# Changing a nanobody against a barstar-family protein

The target is a bacterial protein of the barstar (barnase inhibitor) superfamily.

Target sequence: MKKIKLDVSKITDWDSFHDFFSEELGFPDYYGRNMDAWIDCVGDLFEQGDDLLCFEIEGMKDLKERSKEIYEAINECSAFVNYRMTEQGQDPILSLSYA

Starting nanobody, numbered sequentially along the chain: EVQLVESGGGLVQPGGSLRLSCAASGFPFRFFDMSWVRQAPGKGLEWVADIPAFPEETYYVDSVKGRFTISRDNAKKSLYLQMNSLRAEDTAVYYCARGRGSHRGPRSPGHRGQGTLVTVSS

Nothing here is measured in a lab: the structures are predicted, and each outcome is judged by the model's score for the interface.

## Trial 1: F32M, D33M and F54I

Together, F32M and D33M in the binder's CDR1 and F54I in CDR2 come out behind the starting design in the prediction. M32 keeps the packing against target D36 and I39 and adds F80, while M33 gains a backbone hydrogen bond to target D36. The smaller I54 holds target W14 but loses E69. The pose also shifts, with binder V2 and R98 now against target F80. These gains don't explain the setback, and no single change can be blamed.

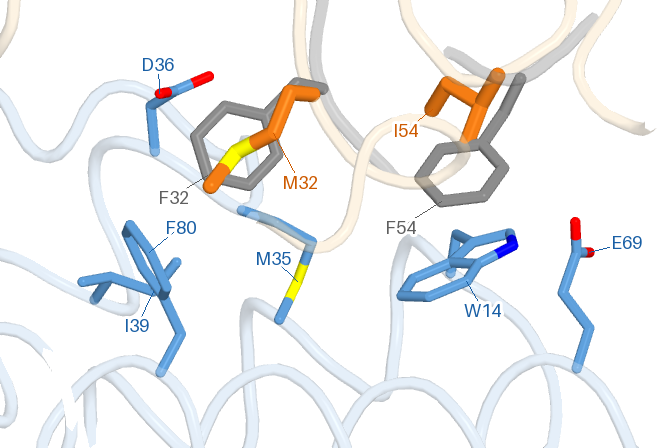
F32M and F54I near target W14, D36, I39, E69 and F80, with old side chains gray, new ones orange and target residues blue. Only one of the repeated predictions is pictured each time, with dashes for its possible hydrogen bonds; the text counts only contacts that most of the models share.

## Trial 2: F54I

F54I alone is about level by the score, so the starting design remains the incumbent. Isoleucine again keeps target W14 and gives up E69, while binder V2 picks up target F80. A branched aliphatic side chain seems to cover the tryptophan about as well as an aromatic ring does.

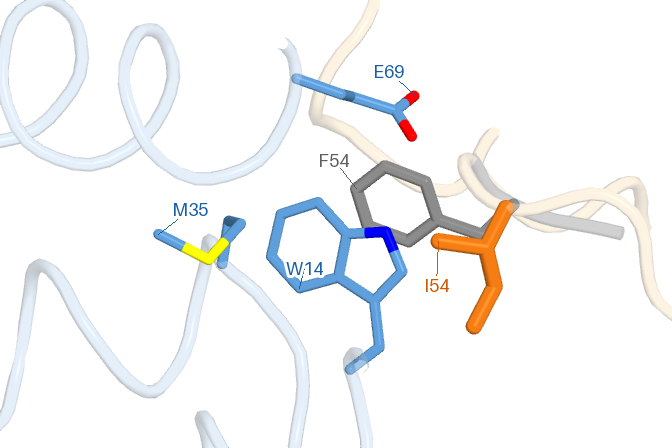
F54I beside target W14, M35 and E69.

## Trial 3: F32M, F54I and R104P

Combining F32M and F54I with R104P in CDR3 is predicted to improve binding, and all three carry forward. Flexible M32 spans target D36, I39 and F80, and I54 rests on target W14. Binder V2 also meets target F80, although binder R98 and R107 come near the like-charged target R84.

Position 104 has no stable contact before or after, so any effect of proline is probably indirect, perhaps through stiffening the loop. Since F54I alone is neutral, F32M and R104P are the likelier contributors, but neither is isolated.

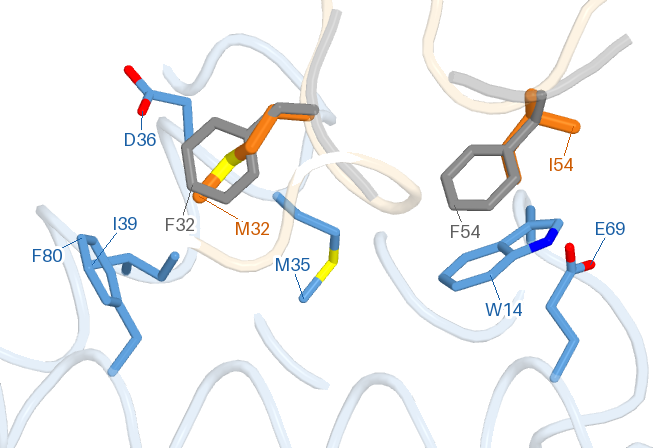
F32M and F54I among target W14, M35, D36, I39, E69 and F80.

## Trial 4: S102A

S102A in CDR3 leaves predicted binding about the same and is not kept. Neither side chain engages the target. Binder R98 and R107 no longer sit close to target R84, and the lack of benefit suggests that this repulsion costs little.

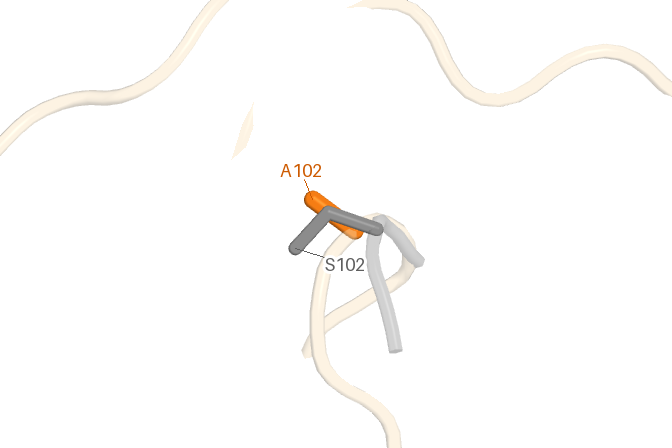
S102A, with no target residue near enough to draw.

## Trial 5: P52E

The CDR2 change P52E is superior by the score and joins the incumbent. Neither proline nor glutamate makes a lasting target contact here. Elsewhere, binder P28 gains packing against target C77, while binder M32 loses target F80. Releasing proline's backbone constraint may let the loops settle differently, but the contacts offer no direct explanation.

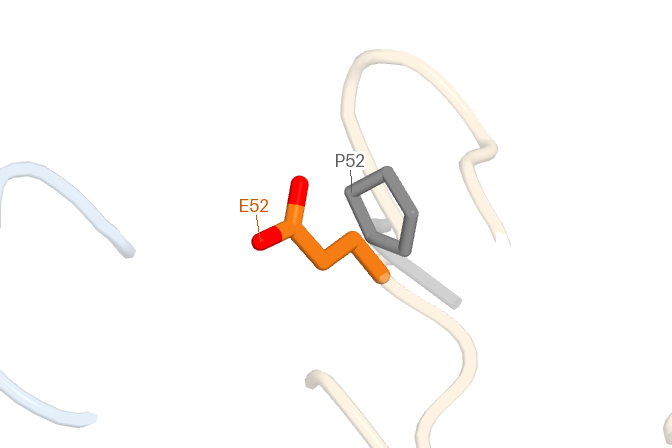
P52E, with no target residue in drawing range.

## Trial 6: R30Q, M32F and P106G

R30Q and M32F in CDR1, with P106G in CDR3, are predicted to impair binding. The incumbent's R30 lies against target E72 and forms salt bridges with E72 and E76, whereas neutral glutamine only grazes E76. Binder P28 also loses target C77.

The restored F32 covers target D36, I39 and F80, and position 106 stays out of contact. Losing the positive charge beside an acidic helix is the most plausible cause, though the other changes may contribute.

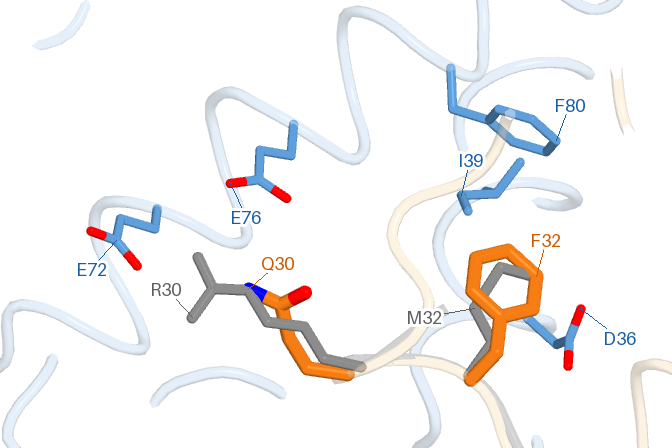
M32F and R30Q with target D36, I39, E72, E76 and F80.

## Trial 7: H103T

With H103T in CDR3, the prediction is essentially a tie, and the incumbent stays. Neither residue holds a contact with the target. Binder M32 regains target F80, so that contact alone seems to count for little.

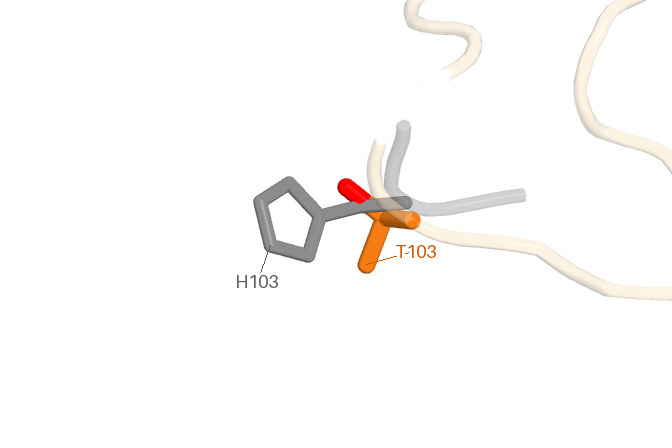
H103T, with no target residue close enough to show.

## Trial 8: G26V, P106I and R107K

G26V in CDR1 plus P106I and R107K in CDR3 come out about even with the incumbent and are not adopted. Valine packs against target Y83, which glycine only brushes, and position 106 remains unengaged. R107 has salt bridges to target D40 and D44, and lysine keeps neither despite sharing its charge, perhaps because it lacks arginine's reach and broad hydrogen-bonding group.

At the binder's N-terminus, E1 loses a backbone hydrogen bond to target Y83, and V2 loses target F80. Either gains and losses cancel, or these contacts matter less than they appear to.

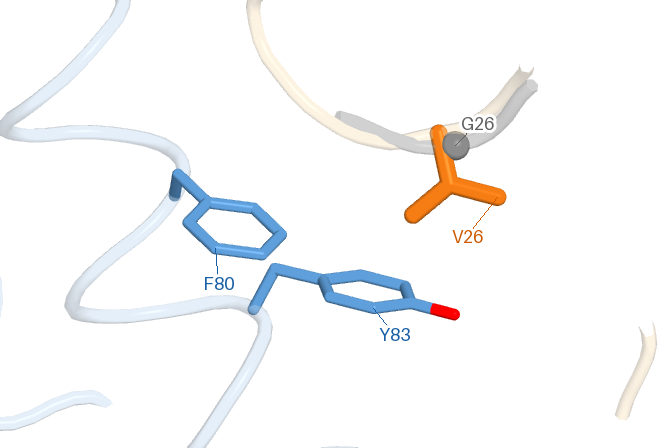
G26V beside target F80 and Y83.

## Trial 9: F27D, R100K and R107Y

F27D in CDR1, with R100K and R107Y in CDR3, is far inferior by the score. Binder F27 sets its ring against target F80, while aspartate hardly reaches it and puts a charge beside a hydrophobic surface. Y107 packs against target R84 but forfeits the salt bridges to D40 and D44. Position 100 has no stable contact either way.

Trial 8 loses the same bridges without a net penalty, which points toward F27D, although tyrosine may carry a cost of its own.

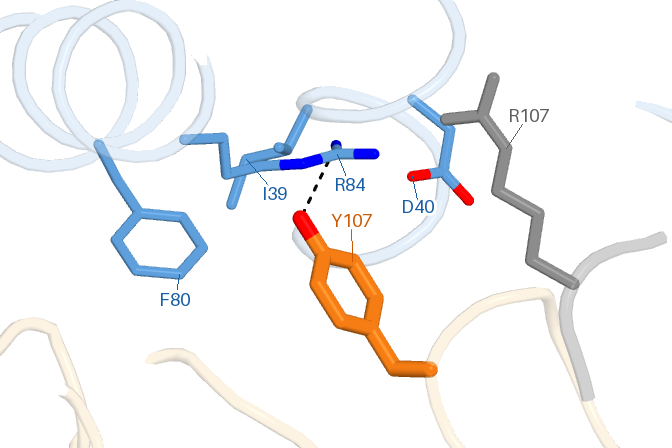
R107Y near target I39, D40, F80 and R84, with the old binder laid onto the new pose.

## Trial 10: F31K, R98K and R107Y

The variant with F31K in CDR1 and R98K and R107Y in CDR3 comes out far behind in the prediction. The model cannot place it reliably, so only the old contacts can be read.

Binder F31 nestles among target M35, E72, A73, E76 and C77, where lysine would probably pay heavily for burying its charge. Binder R98 pairs with target D36 and leans on F80, and binder R107 pairs with target D40 and D44. With all three sites disturbed, the damage cannot be apportioned.

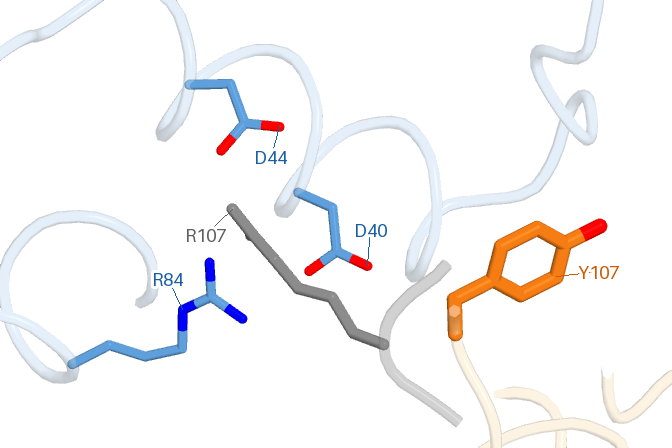
R107Y near target D40, D44 and R84, with the variant laid onto the earlier design's pose.

## Trial 11: F27L, F31E and R100D

F27L and F31E in CDR1, with R100D in CDR3, are predicted to impair binding severely. Again no trustworthy placement emerges. The binder loses the ring that meets target F80 and the one that fits among target M35, A73 and C77. Glutamate at 31 would also face target E72 and E76, likely repelling them. Both unplaceable variants put a charge at position 31, which suggests, without isolating it, that F31 is an anchor.

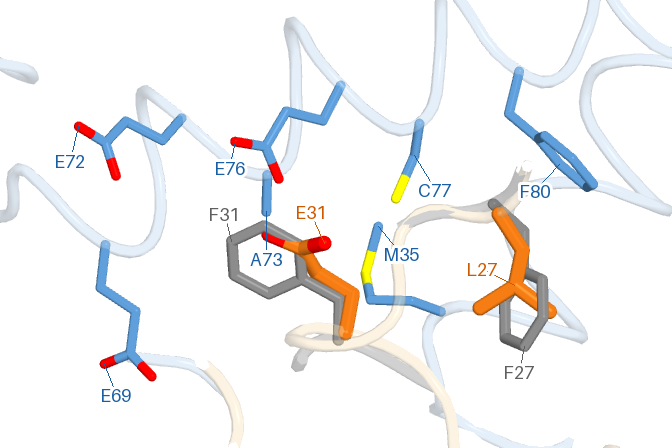
F31E and F27L with target M35, E69, E72, A73, E76, C77 and F80.

## Trial 12: S102A

S102A, now on the incumbent carrying P52E, makes no appreciable difference by the score and is dropped. This CDR3 position still has no steady partner on the target, so its hydroxyl appears dispensable.

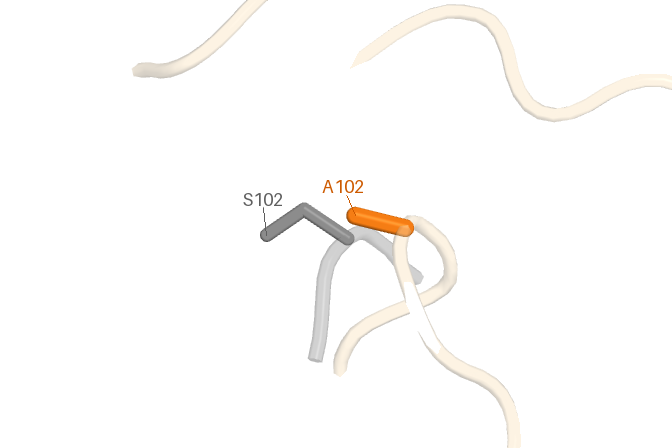
S102A, with no target residue near enough to appear.

## Trial 13: I54P

I54P in CDR2 comes out behind in the prediction. Isoleucine packs against target W14, whereas proline loses that contact and merely skims E69. Phenylalanine and isoleucine both reach the tryptophan and perform alike, so the position seems to need a hydrophobic side chain with enough reach. Proline may also distort the loop.

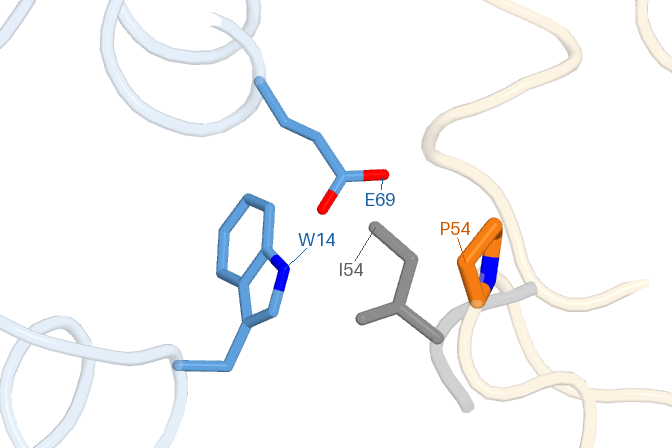
I54P beside target W14 and E69.

## Trial 14: R100H

Predicted binding is about unchanged by R100H in CDR3, and arginine stays. It has no persistent target contact, and histidine only grazes target N34, so little is visibly gained or lost.

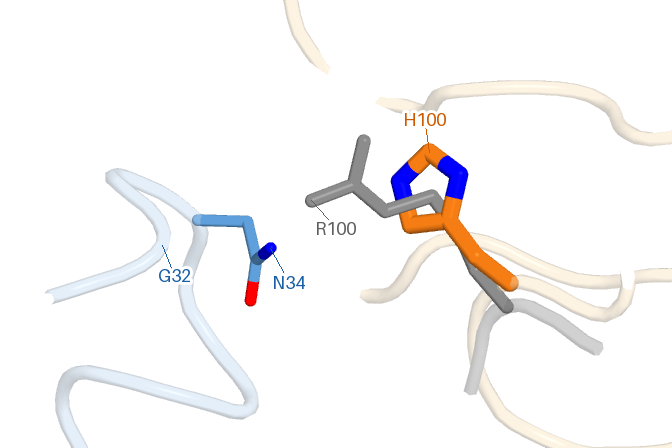
R100H near target G32 and N34.

## Trial 15: D33N

The CDR1 change D33N is on a par with the incumbent by the score and is not kept. Asparagine preserves the backbone hydrogen bond to target D36 and removes the negative charge next to it. Relieving that repulsion is apparently not enough on its own.

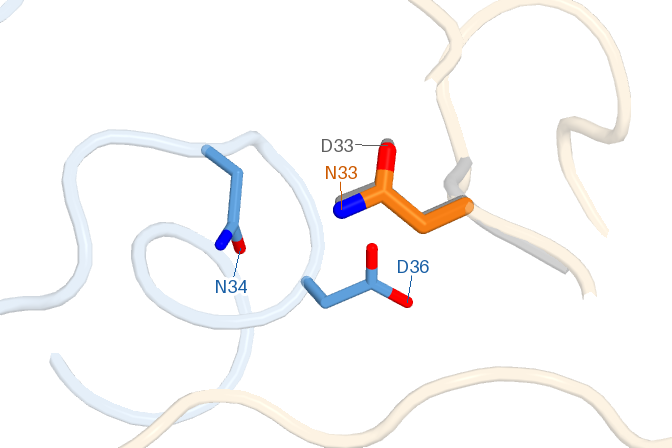
D33N with target N34 and D36.

## Trial 16: G26L

G26L in CDR1 comes out level in the prediction, leaving the incumbent in place. Like glycine, leucine makes only glancing contact with target F80 and Y83. The extra hydrophobic bulk seems to be tolerated without adding useful packing.

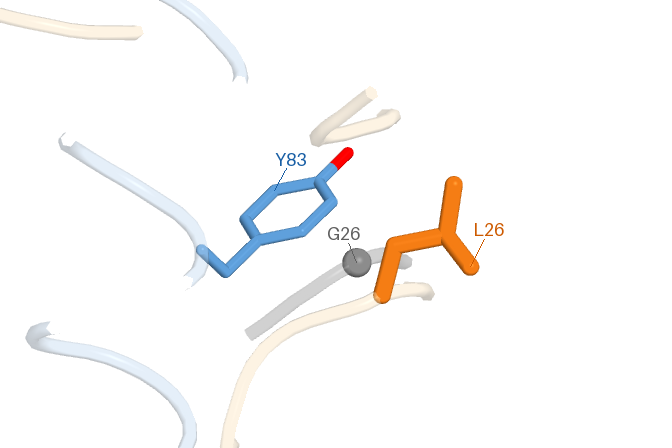
G26L beside target Y83.

## Trial 17: D33M

On its own, D33M in CDR1 is predicted to improve binding, and it enters the incumbent. Methionine retains the backbone hydrogen bond to target D36 and removes the neighboring like charge. Binder V2 gains packing against target Y83 and binder M32 against target F80, while binder R98 loses its salt bridge to target D36.

Because D33N also removes the charge without benefit, methionine probably adds something more, perhaps by seating the surrounding residues better. The same change is part of the inferior combination in trial 1, which lacks P52E and R104P, so its value may depend on the background.

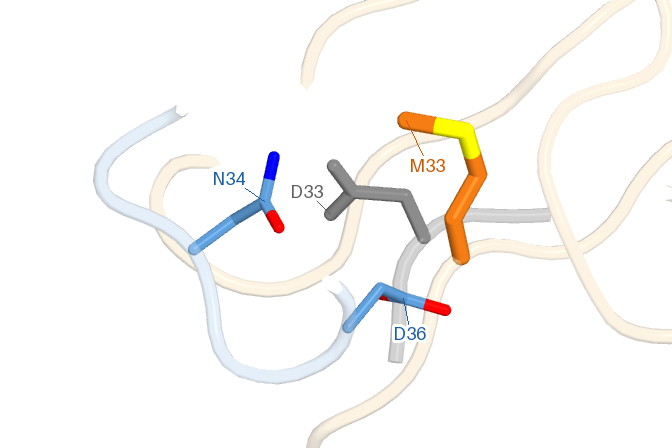
D33M with target N34 and D36.

## Trial 18: R100H

R100H, repeated with M33 in place, is inferior by the score. In this incumbent R100 lightly touches target N34. Histidine loses that touch, and binder R107 loses its salt bridge to target D44. The contrast with trial 14 suggests that CDR3 now depends more on R100 for its arrangement.

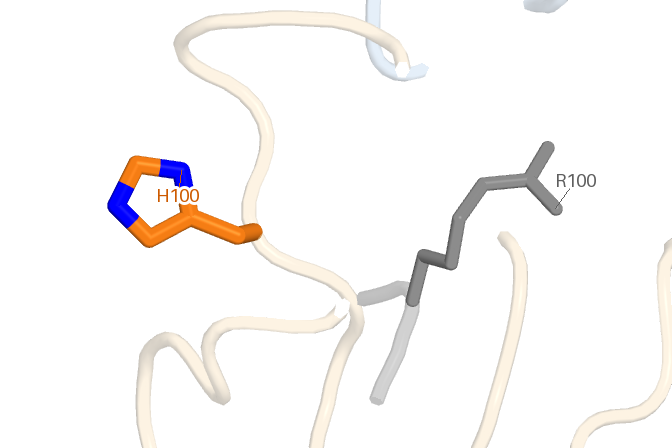
R100H, with the old binder laid onto the new pose and no target residue close enough to draw.

## Trial 19: G99T

G99T in CDR3 is predicted to impair binding, so the incumbent stands. Both residues only brush target D36, but binder R107 loses its salt bridge to target D40. Branched threonine may restrict a backbone shape that glycine allows, with effects farther along the loop.

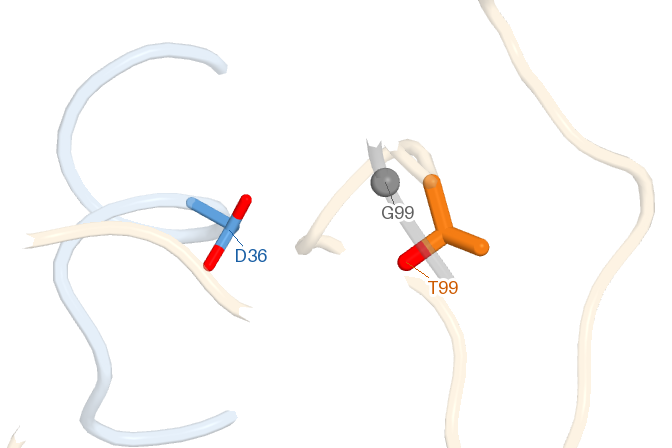
G99T beside target D36.

## The final design and what the target wants

The best design is the one from trial 17. It carries F32M, D33M, P52E, F54I and R104P, and comes out far ahead of the start, with a confidently predicted interface.

Final sequence: EVQLVESGGGLVQPGGSLRLSCAASGFPFRFMMMSWVRQAPGKGLEWVADIEAIPEETYYVDSVKGRFTISRDNAKKSLYLQMNSLRAEDTAVYYCARGRGSHPGPRSPGHRGQGTLVTVSS

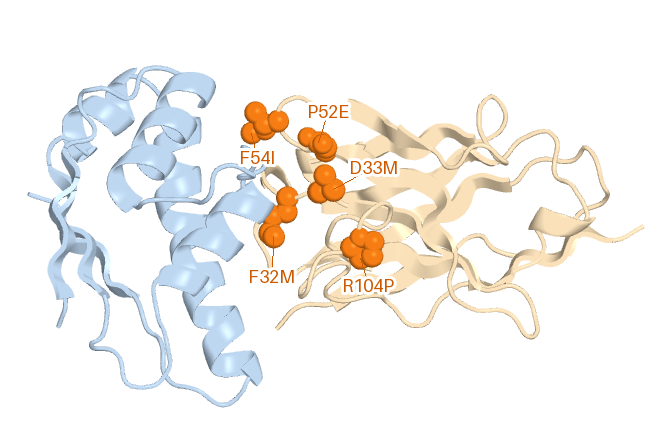
The final complex, with the target pale blue, the binder pale orange and side chains that differ from the start as orange spheres.

The predictions favor a hydrophobic center built on the binder's CDR1. Aromatic F31 fits among target M35, A73 and C77, while binder F27, P28 and M32, helped by framework V2 and CDR3 R98, gather around target F80. Methionine is favored over aspartate at binder position 33 in this background, and position 54 suits isoleucine or phenylalanine against target W14.

Around that center, the predictions favor arginines facing the target's acids: binder R30 with E72 and E76 and, less decisively, binder R107 with D40 and D44. Binder H111 adds a hydrogen bond to target E87. Residues with little or no contact matter too, as binder E52 is preferred to proline, G99 to threonine and, once M33 is present, R100 to histidine.

The changes to avoid are proline at binder position 54 and, judging from combined changes, charged residues at 27 or 31 and loss of the positive charge at 30.